# A minibinder against an L,D-TPase catalytic domain

The target was an L,D-TPase catalytic domain-containing protein from Sphingomonadaceae.

Target sequence: MHYGDYVWNEQHIPAGDIWVRIDLARQLLSVFRDGHEIGSAVILYGTDGKPTPTGVFPILEKRETHVSSLYDASMPYMMRLTGDGVAIHASNVRRGAATHGCIGIPPSFAALLFKAVSNGDKVAILPPREKSS

Starting binder: DVEEVEIDFRGKPYLVFRPIDEPSVNIFVDGDRVYVMYPDGMTVLRLLSARAERRGDYVYVYLVARDDDGNEVDLTARFYRGYRPSHPLLRRLR

All structures and binding outcomes described here were predicted by computation, and none was measured.

## The binder's sheet and adjoining loops

The first mutant was N26R+M42L. Binder N26, in strand 1, lay against target W19, and M42, in strand 3, against target L126. The predicted effect was neutral, so the starting binder remained the parent sequence. The arginine added a salt bridge to target D17, and both earlier contacts survived. Binder Y80 lost a backbone hydrogen bond to target H36, however, so gains and losses may have cancelled.

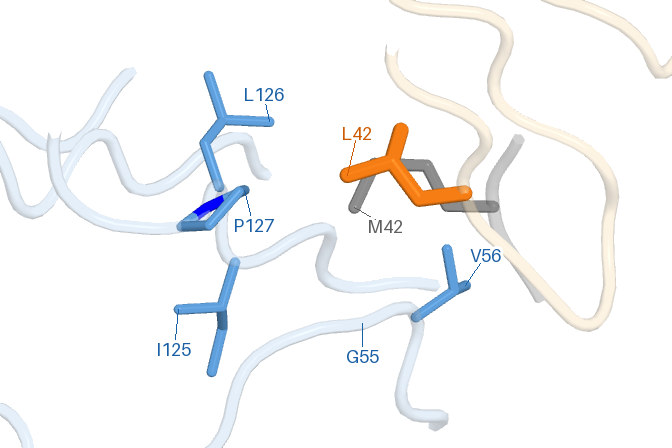
M42L near target V56, L126 and P127, with the old side chain gray, the new one orange and target residues blue. Here and below, any dashes link polar atoms that lie close in one sampled model; the discussion ignores those that don't recur across predictions.

P23S+G41S+V44I altered a loop proline that grazed target D17 and two strand 3 residues: G41 brushed target V56, and V44 had no lasting contact. This mutant was more likely to bind, by the model, and became the parent sequence. I44 now reached target P127, and binder R18 gained a hydrogen bond to the backbone of target D34. The serines made little or no contact, so isoleucine's extra carbon is a plausible contributor, though it was not tested alone.

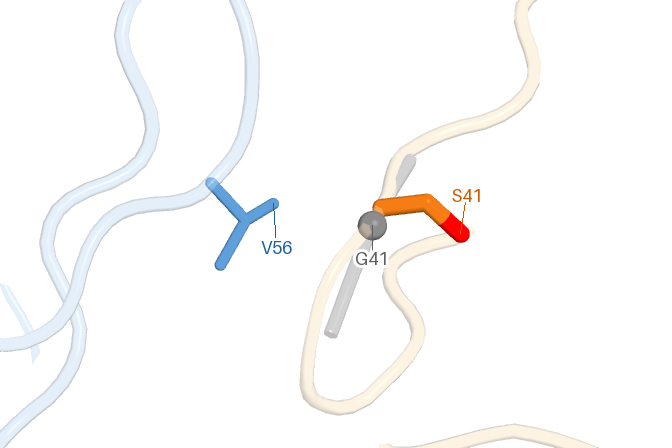
G41S beside target V56.

In Y14F+P39F+L89W, binder loop residue Y14 had rested on target R21, P39 had made a backbone hydrogen bond to target K122, and helix residue L89 had met target Y6, V7 and S40. The predicted effect was negative. F14 and W89 touched more of the target, but F39 lost the hydrogen bond. The added packing may not have made up for disturbing a proline-shaped loop.

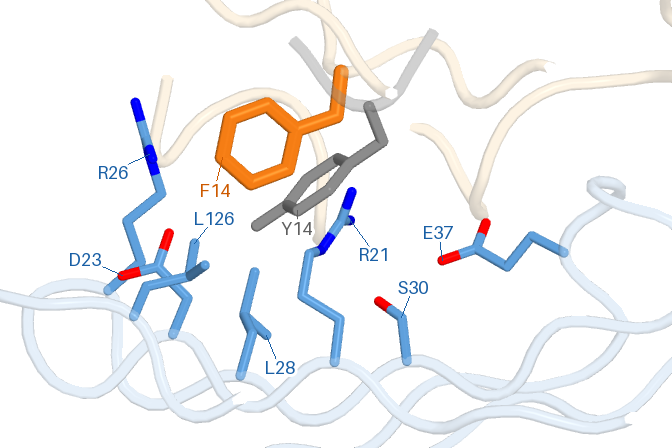
Y14F among target R21, D23, R26 and L126.

## The patch around target R26

N26S+D30K shortened the binder's contact with target W19 and reversed the charge of D30, a strand 1 residue that formed salt bridges with target R26 and R129 despite lying near target D23. By the model, the mutant was far less likely to bind. No reliable binding arrangement emerged. A lysine facing arginines would probably be repelled, although the serine may also have contributed.

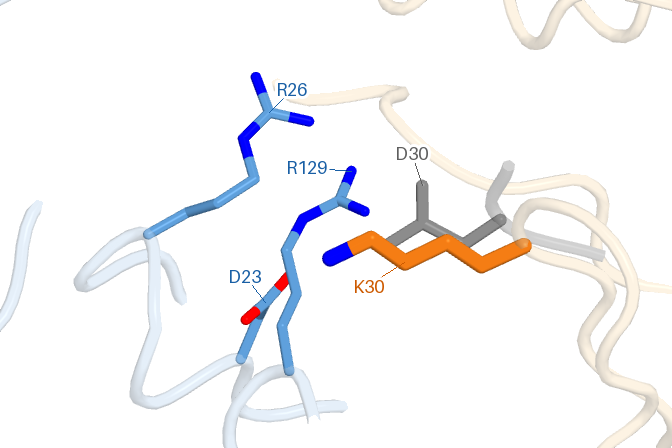
D30K with target D23, R26 and R129.

D30E+D40L lengthened the same aspartate and removed another, binder D40, whose loop position let it pair with target K122. The predicted effect was strongly negative, and again the model could not place the binder with confidence. Either glutamate was too long for its site, the loss of the lysine's partner was costly, or both.

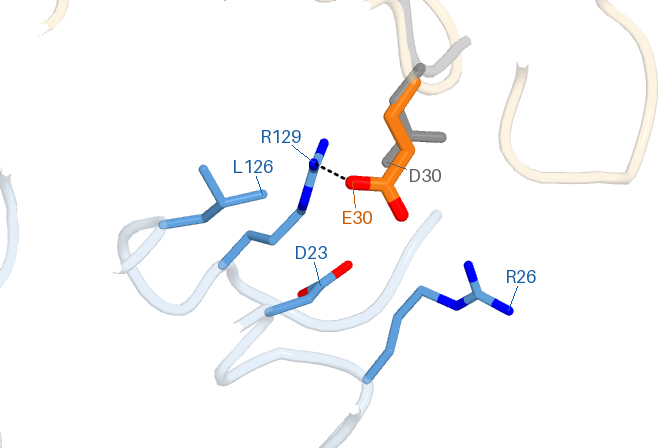
D30E with target D23, R26, L126 and R129.

## Strands 2 and 3 and the chain end

M37V+M42L replaced two binder methionines: M37 in strand 2 touched target W19, V56 and A124, and M42 touched target L126. With a positive predicted effect, this mutant became the parent sequence. V37 retained only W19, L42 stayed on L126, and binder L89 gained target L28 and A41. Less flexible side chains, including a strand-favoring valine, may have seated the sheet better. M42L had also appeared in the neutral first mutant, which points tentatively toward the valine or the combination.

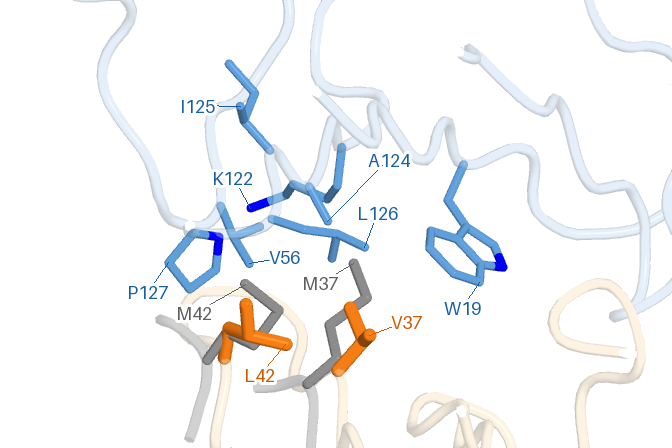
M37V and M42L with target W19, V56, A124 and L126.

T43S+R94K changed a strand 3 residue and the binder's last residue, neither in regular contact with the target. The model rated it more likely to bind, and both mutations were carried forward. The new residues also stayed off the interface, while binder Y83 gained target H12 and F28 lost target W19. These contacts do not explain the improvement.

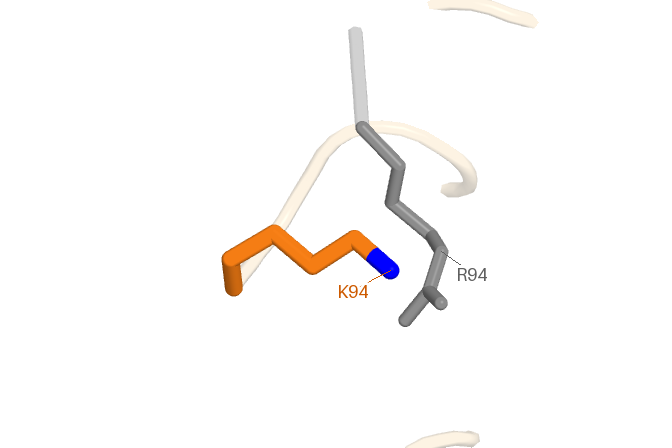
R94K, with the old binder laid onto the new pose and no target residue close enough to draw.

## The loops and helix facing the target's N-terminal region

R18K+A52S paired a strand 3 position that had no target contact with binder loop residue R18, which formed salt bridges to target D17 and D34 and lay against D34 and G35. The predicted effect was strongly negative. K18 still touched D34 but made neither salt bridge. Arginine's broad guanidinium group may span the acids more easily, but A52S could also have been responsible.

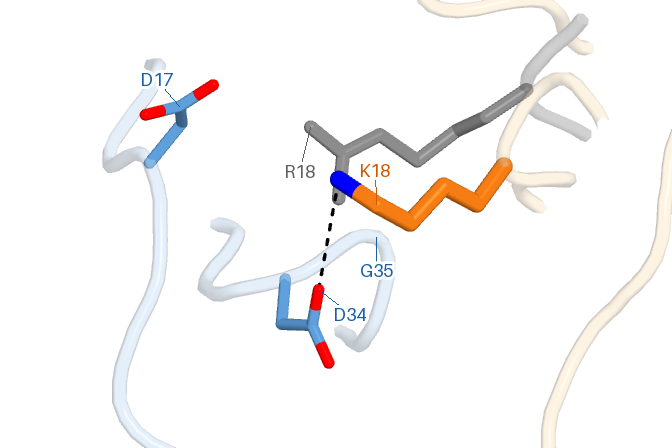
R18K with target D17, D34 and G35.

In T76P+Y83F, the binder's strand 5 threonine had no steady partner, whereas loop residue Y83 nestled against target H12, I13, P14 and H36. This mutant was less likely to bind, by the model. F83 only skimmed H36. The hydroxyl may have helped position the ring, or the proline, which lacks a backbone NH, may have distorted the strand.

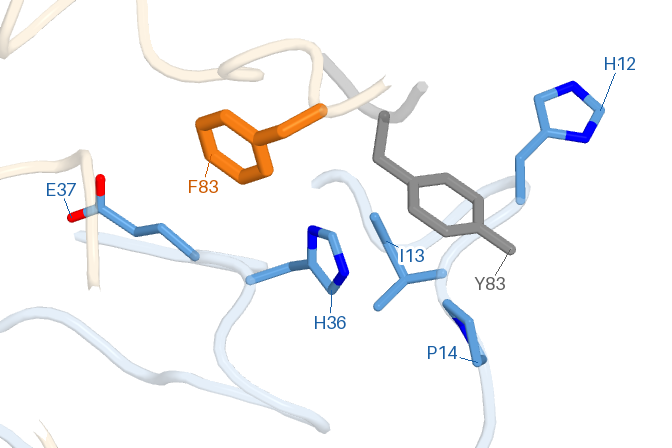
Y83F with target H12, I13, P14 and H36.

P39W+L89F put aromatic rings at the binder proline that bonded to target K122 and at the leucine now resting on target M1, D5, Y6 and A41. The predicted effect was negative. The binder shifted, W39 lost the backbone hydrogen bond, and F89 made no lasting contact. As in the earlier mutant at these positions, bulky rings seemed a poor fit, though the two sites were never separated.

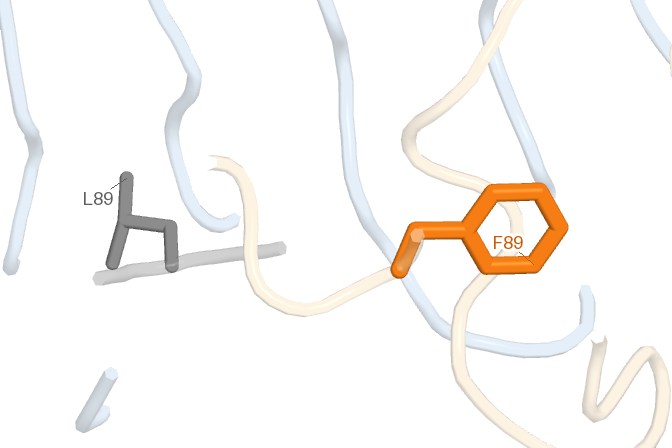
L89F, with the old binder laid onto the new pose and no target residue close enough to draw.

R18K+R84H again replaced the arginine bridging target D17 and D34, this time along with a binder loop residue that had no stable contact. The model found essentially no change, and the parent sequence stayed. K18 only grazed target G35, and H84 remained off the interface. The salt bridges were thus apparently dispensable here, so their loss alone cannot explain the result for R18K+A52S.

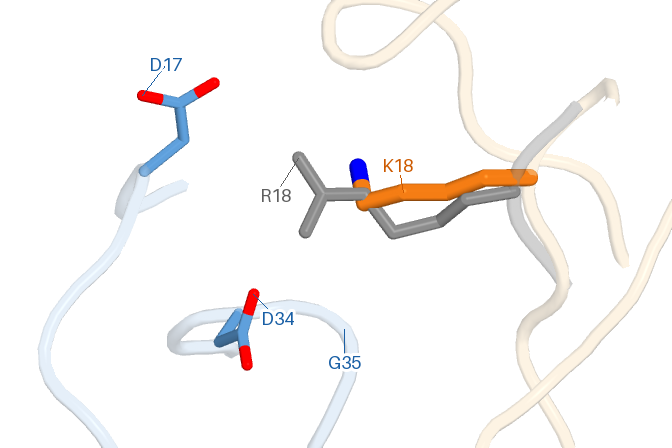
R18K with target D17, D34 and G35.

P13L+R18E reversed the charge facing those target aspartates and replaced a binder loop proline whose backbone hydrogen-bonded to target R21. The mutant was much less likely to bind, by the model. Neither new residue held a contact. Glutamate was probably repelled by the acids, and losing the proline may have loosened the loop.

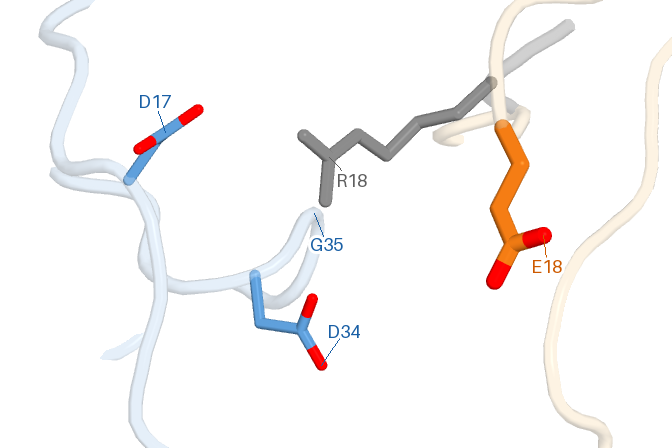
R18E with target D17, D34 and G35.

V16L+R18E combined the same reversal with a larger residue at binder V16, which sat against target W19 and F32. The predicted effect was again strongly negative. Both positions lost their contacts, as did binder P13 with target R21 and Y80 with target H36. Charge repulsion would account for both R18E mutants, although each carried a second disruptive possibility.

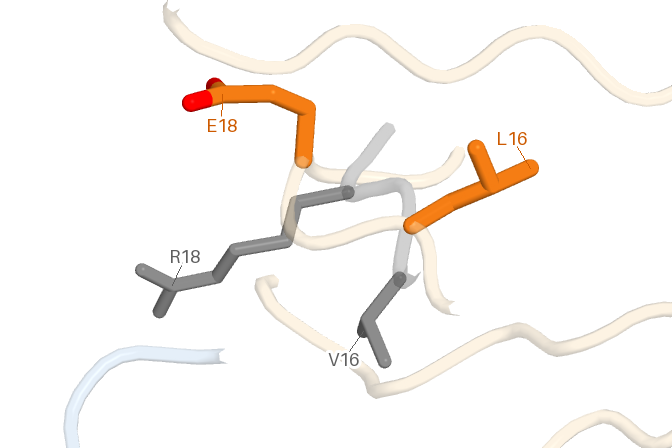
V16L and R18E, with the old binder laid onto the new pose and no target residue close enough to draw.

L90V+L93R concerned the binder's helix and tail, where both leucines touched target L28 and L93 also met target M1. Binding became less likely, by the model. V90 no longer reached the target, and R93 made only glancing contact. A shorter side chain and a charged one probably covered this nonpolar patch less well.

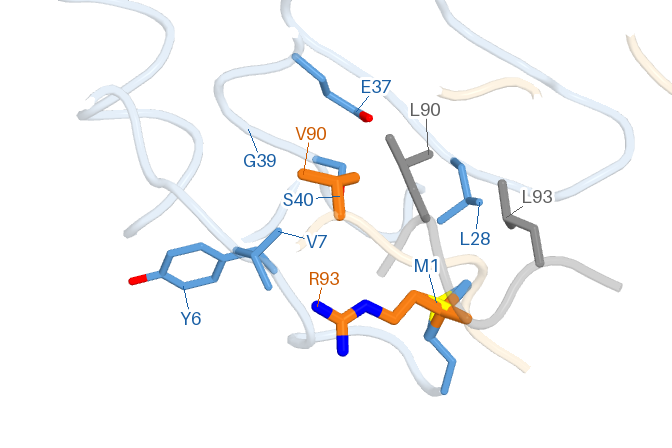
L90V and L93R near target M1, Y6, V7 and L28, with the old binder laid onto the new pose.

## The sheet's edge and flanking loops

D40E+I44L made conservative changes to the binder's partners for target K122 and P127, respectively. The predicted effect was strongly negative. E40 lost the salt bridge and L44 lost P127, while binder P13 and R18 lost their bonds to target R21 and D17. Side-chain length and branching seemed to matter even with charge and hydrophobicity preserved.

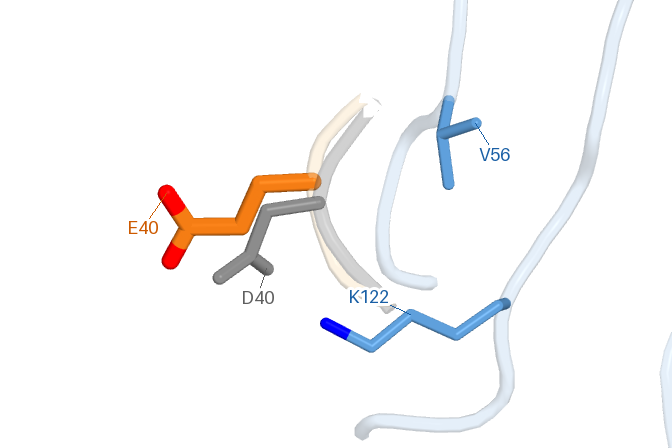
D40E with target V56 and K122.

V16I+L42E+Y83S changed the binder's contacts with target W19 and F32, with target L126, and with the target's H12 to P14 loop and H36. The model judged this mutant far less likely to bind and found no dependable placement. A charge against leucine and the removal of an aromatic ring are both plausible causes, and the isoleucine's share is unknown.

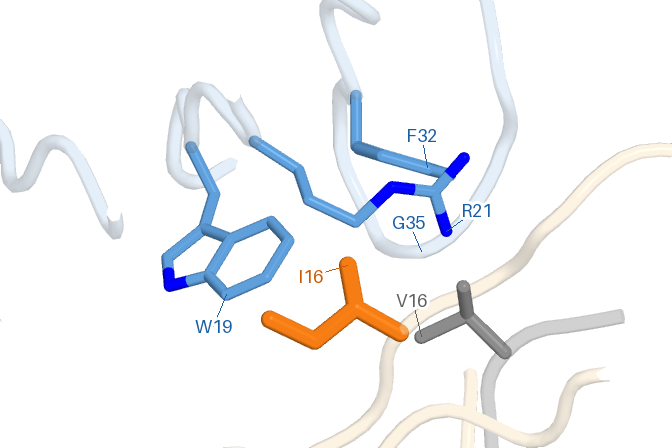
V16I with target W19, R21, F32 and G35.

R18Q+D30H+Y83R replaced the binder's partners for target D17 and D34, for target R26, and for the patch around target P14. Its predicted effect was severely negative. The binder's position became uncertain, probably because charge complementarity and aromatic packing were removed together.

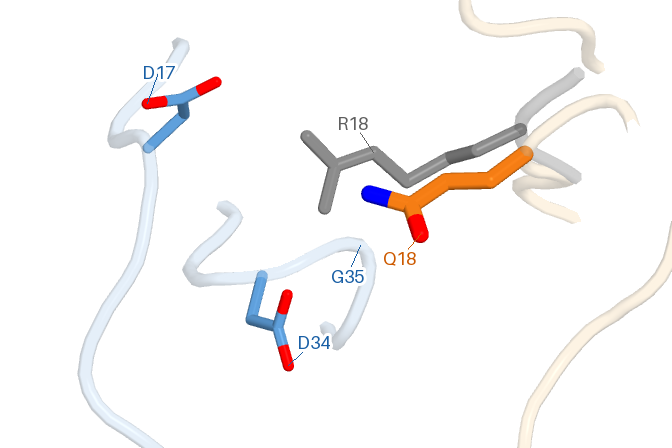
R18Q with target D17, D34 and G35.

In Y38S+H87Y, binder strand 2 residue Y38 had only brushed target V56, and loop residue H87 had touched target V7. The predicted effect was negligible, and the mutations were not kept. Y87 left V7 and binder D40 lost its salt bridge, while binder F79 gained target H36 and R84 hydrogen-bonded to the backbone of target N9. These changes may have balanced out.

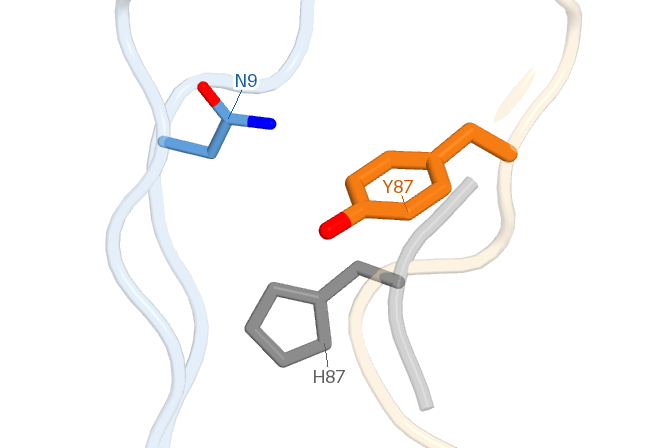
H87Y near target N9, with the old binder laid onto the new pose.

## The interface as a whole

The best design carried P23S+G41S+V44I, M37V+M42L and T43S+R94K. By the model, it was far more likely to bind than the starting binder, and its interface was predicted with confidence.

Final binder: DVEEVEIDFRGKPYLVFRPIDESSVNIFVDGDRVYVVYPDSLSILRLLSARAERRGDYVYVYLVARDDDGNEVDLTARFYRGYRPSHPLLRRLK

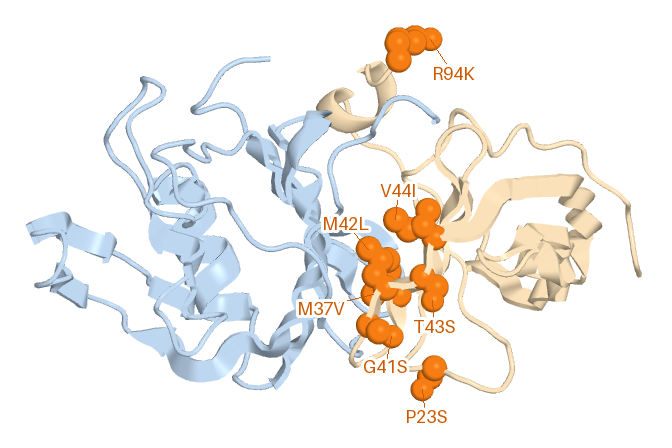
The final complex, with the target pale blue, the binder pale orange and side chains that differ from the start as orange spheres.

The predictions favored a compact nonpolar center: valines at binder 16 and 37 against target W19, F28, Y35 and L42 around target L126, and isoleucine at binder 44 against target P127. At the edges they favored binder Y83 on the target's H12 to P14 loop, and leucines at binder 89, 90 and 93 over the target's N-terminus and L28.

Among polar contacts, they favored aspartates at binder 30 and 40 facing target R26 and K122, and a positive residue, most safely arginine, at binder 18 facing target D17 and D34. Prolines at binder 13 and 39 accompanied backbone hydrogen bonds to target R21 and K122.

The predictions disfavored mutants with reversed charges, lengthened aspartates, large rings at binder 39 and 89, or charges on the nonpolar patches. Because mutations always came in combination, these preferences remain inferences about individual positions.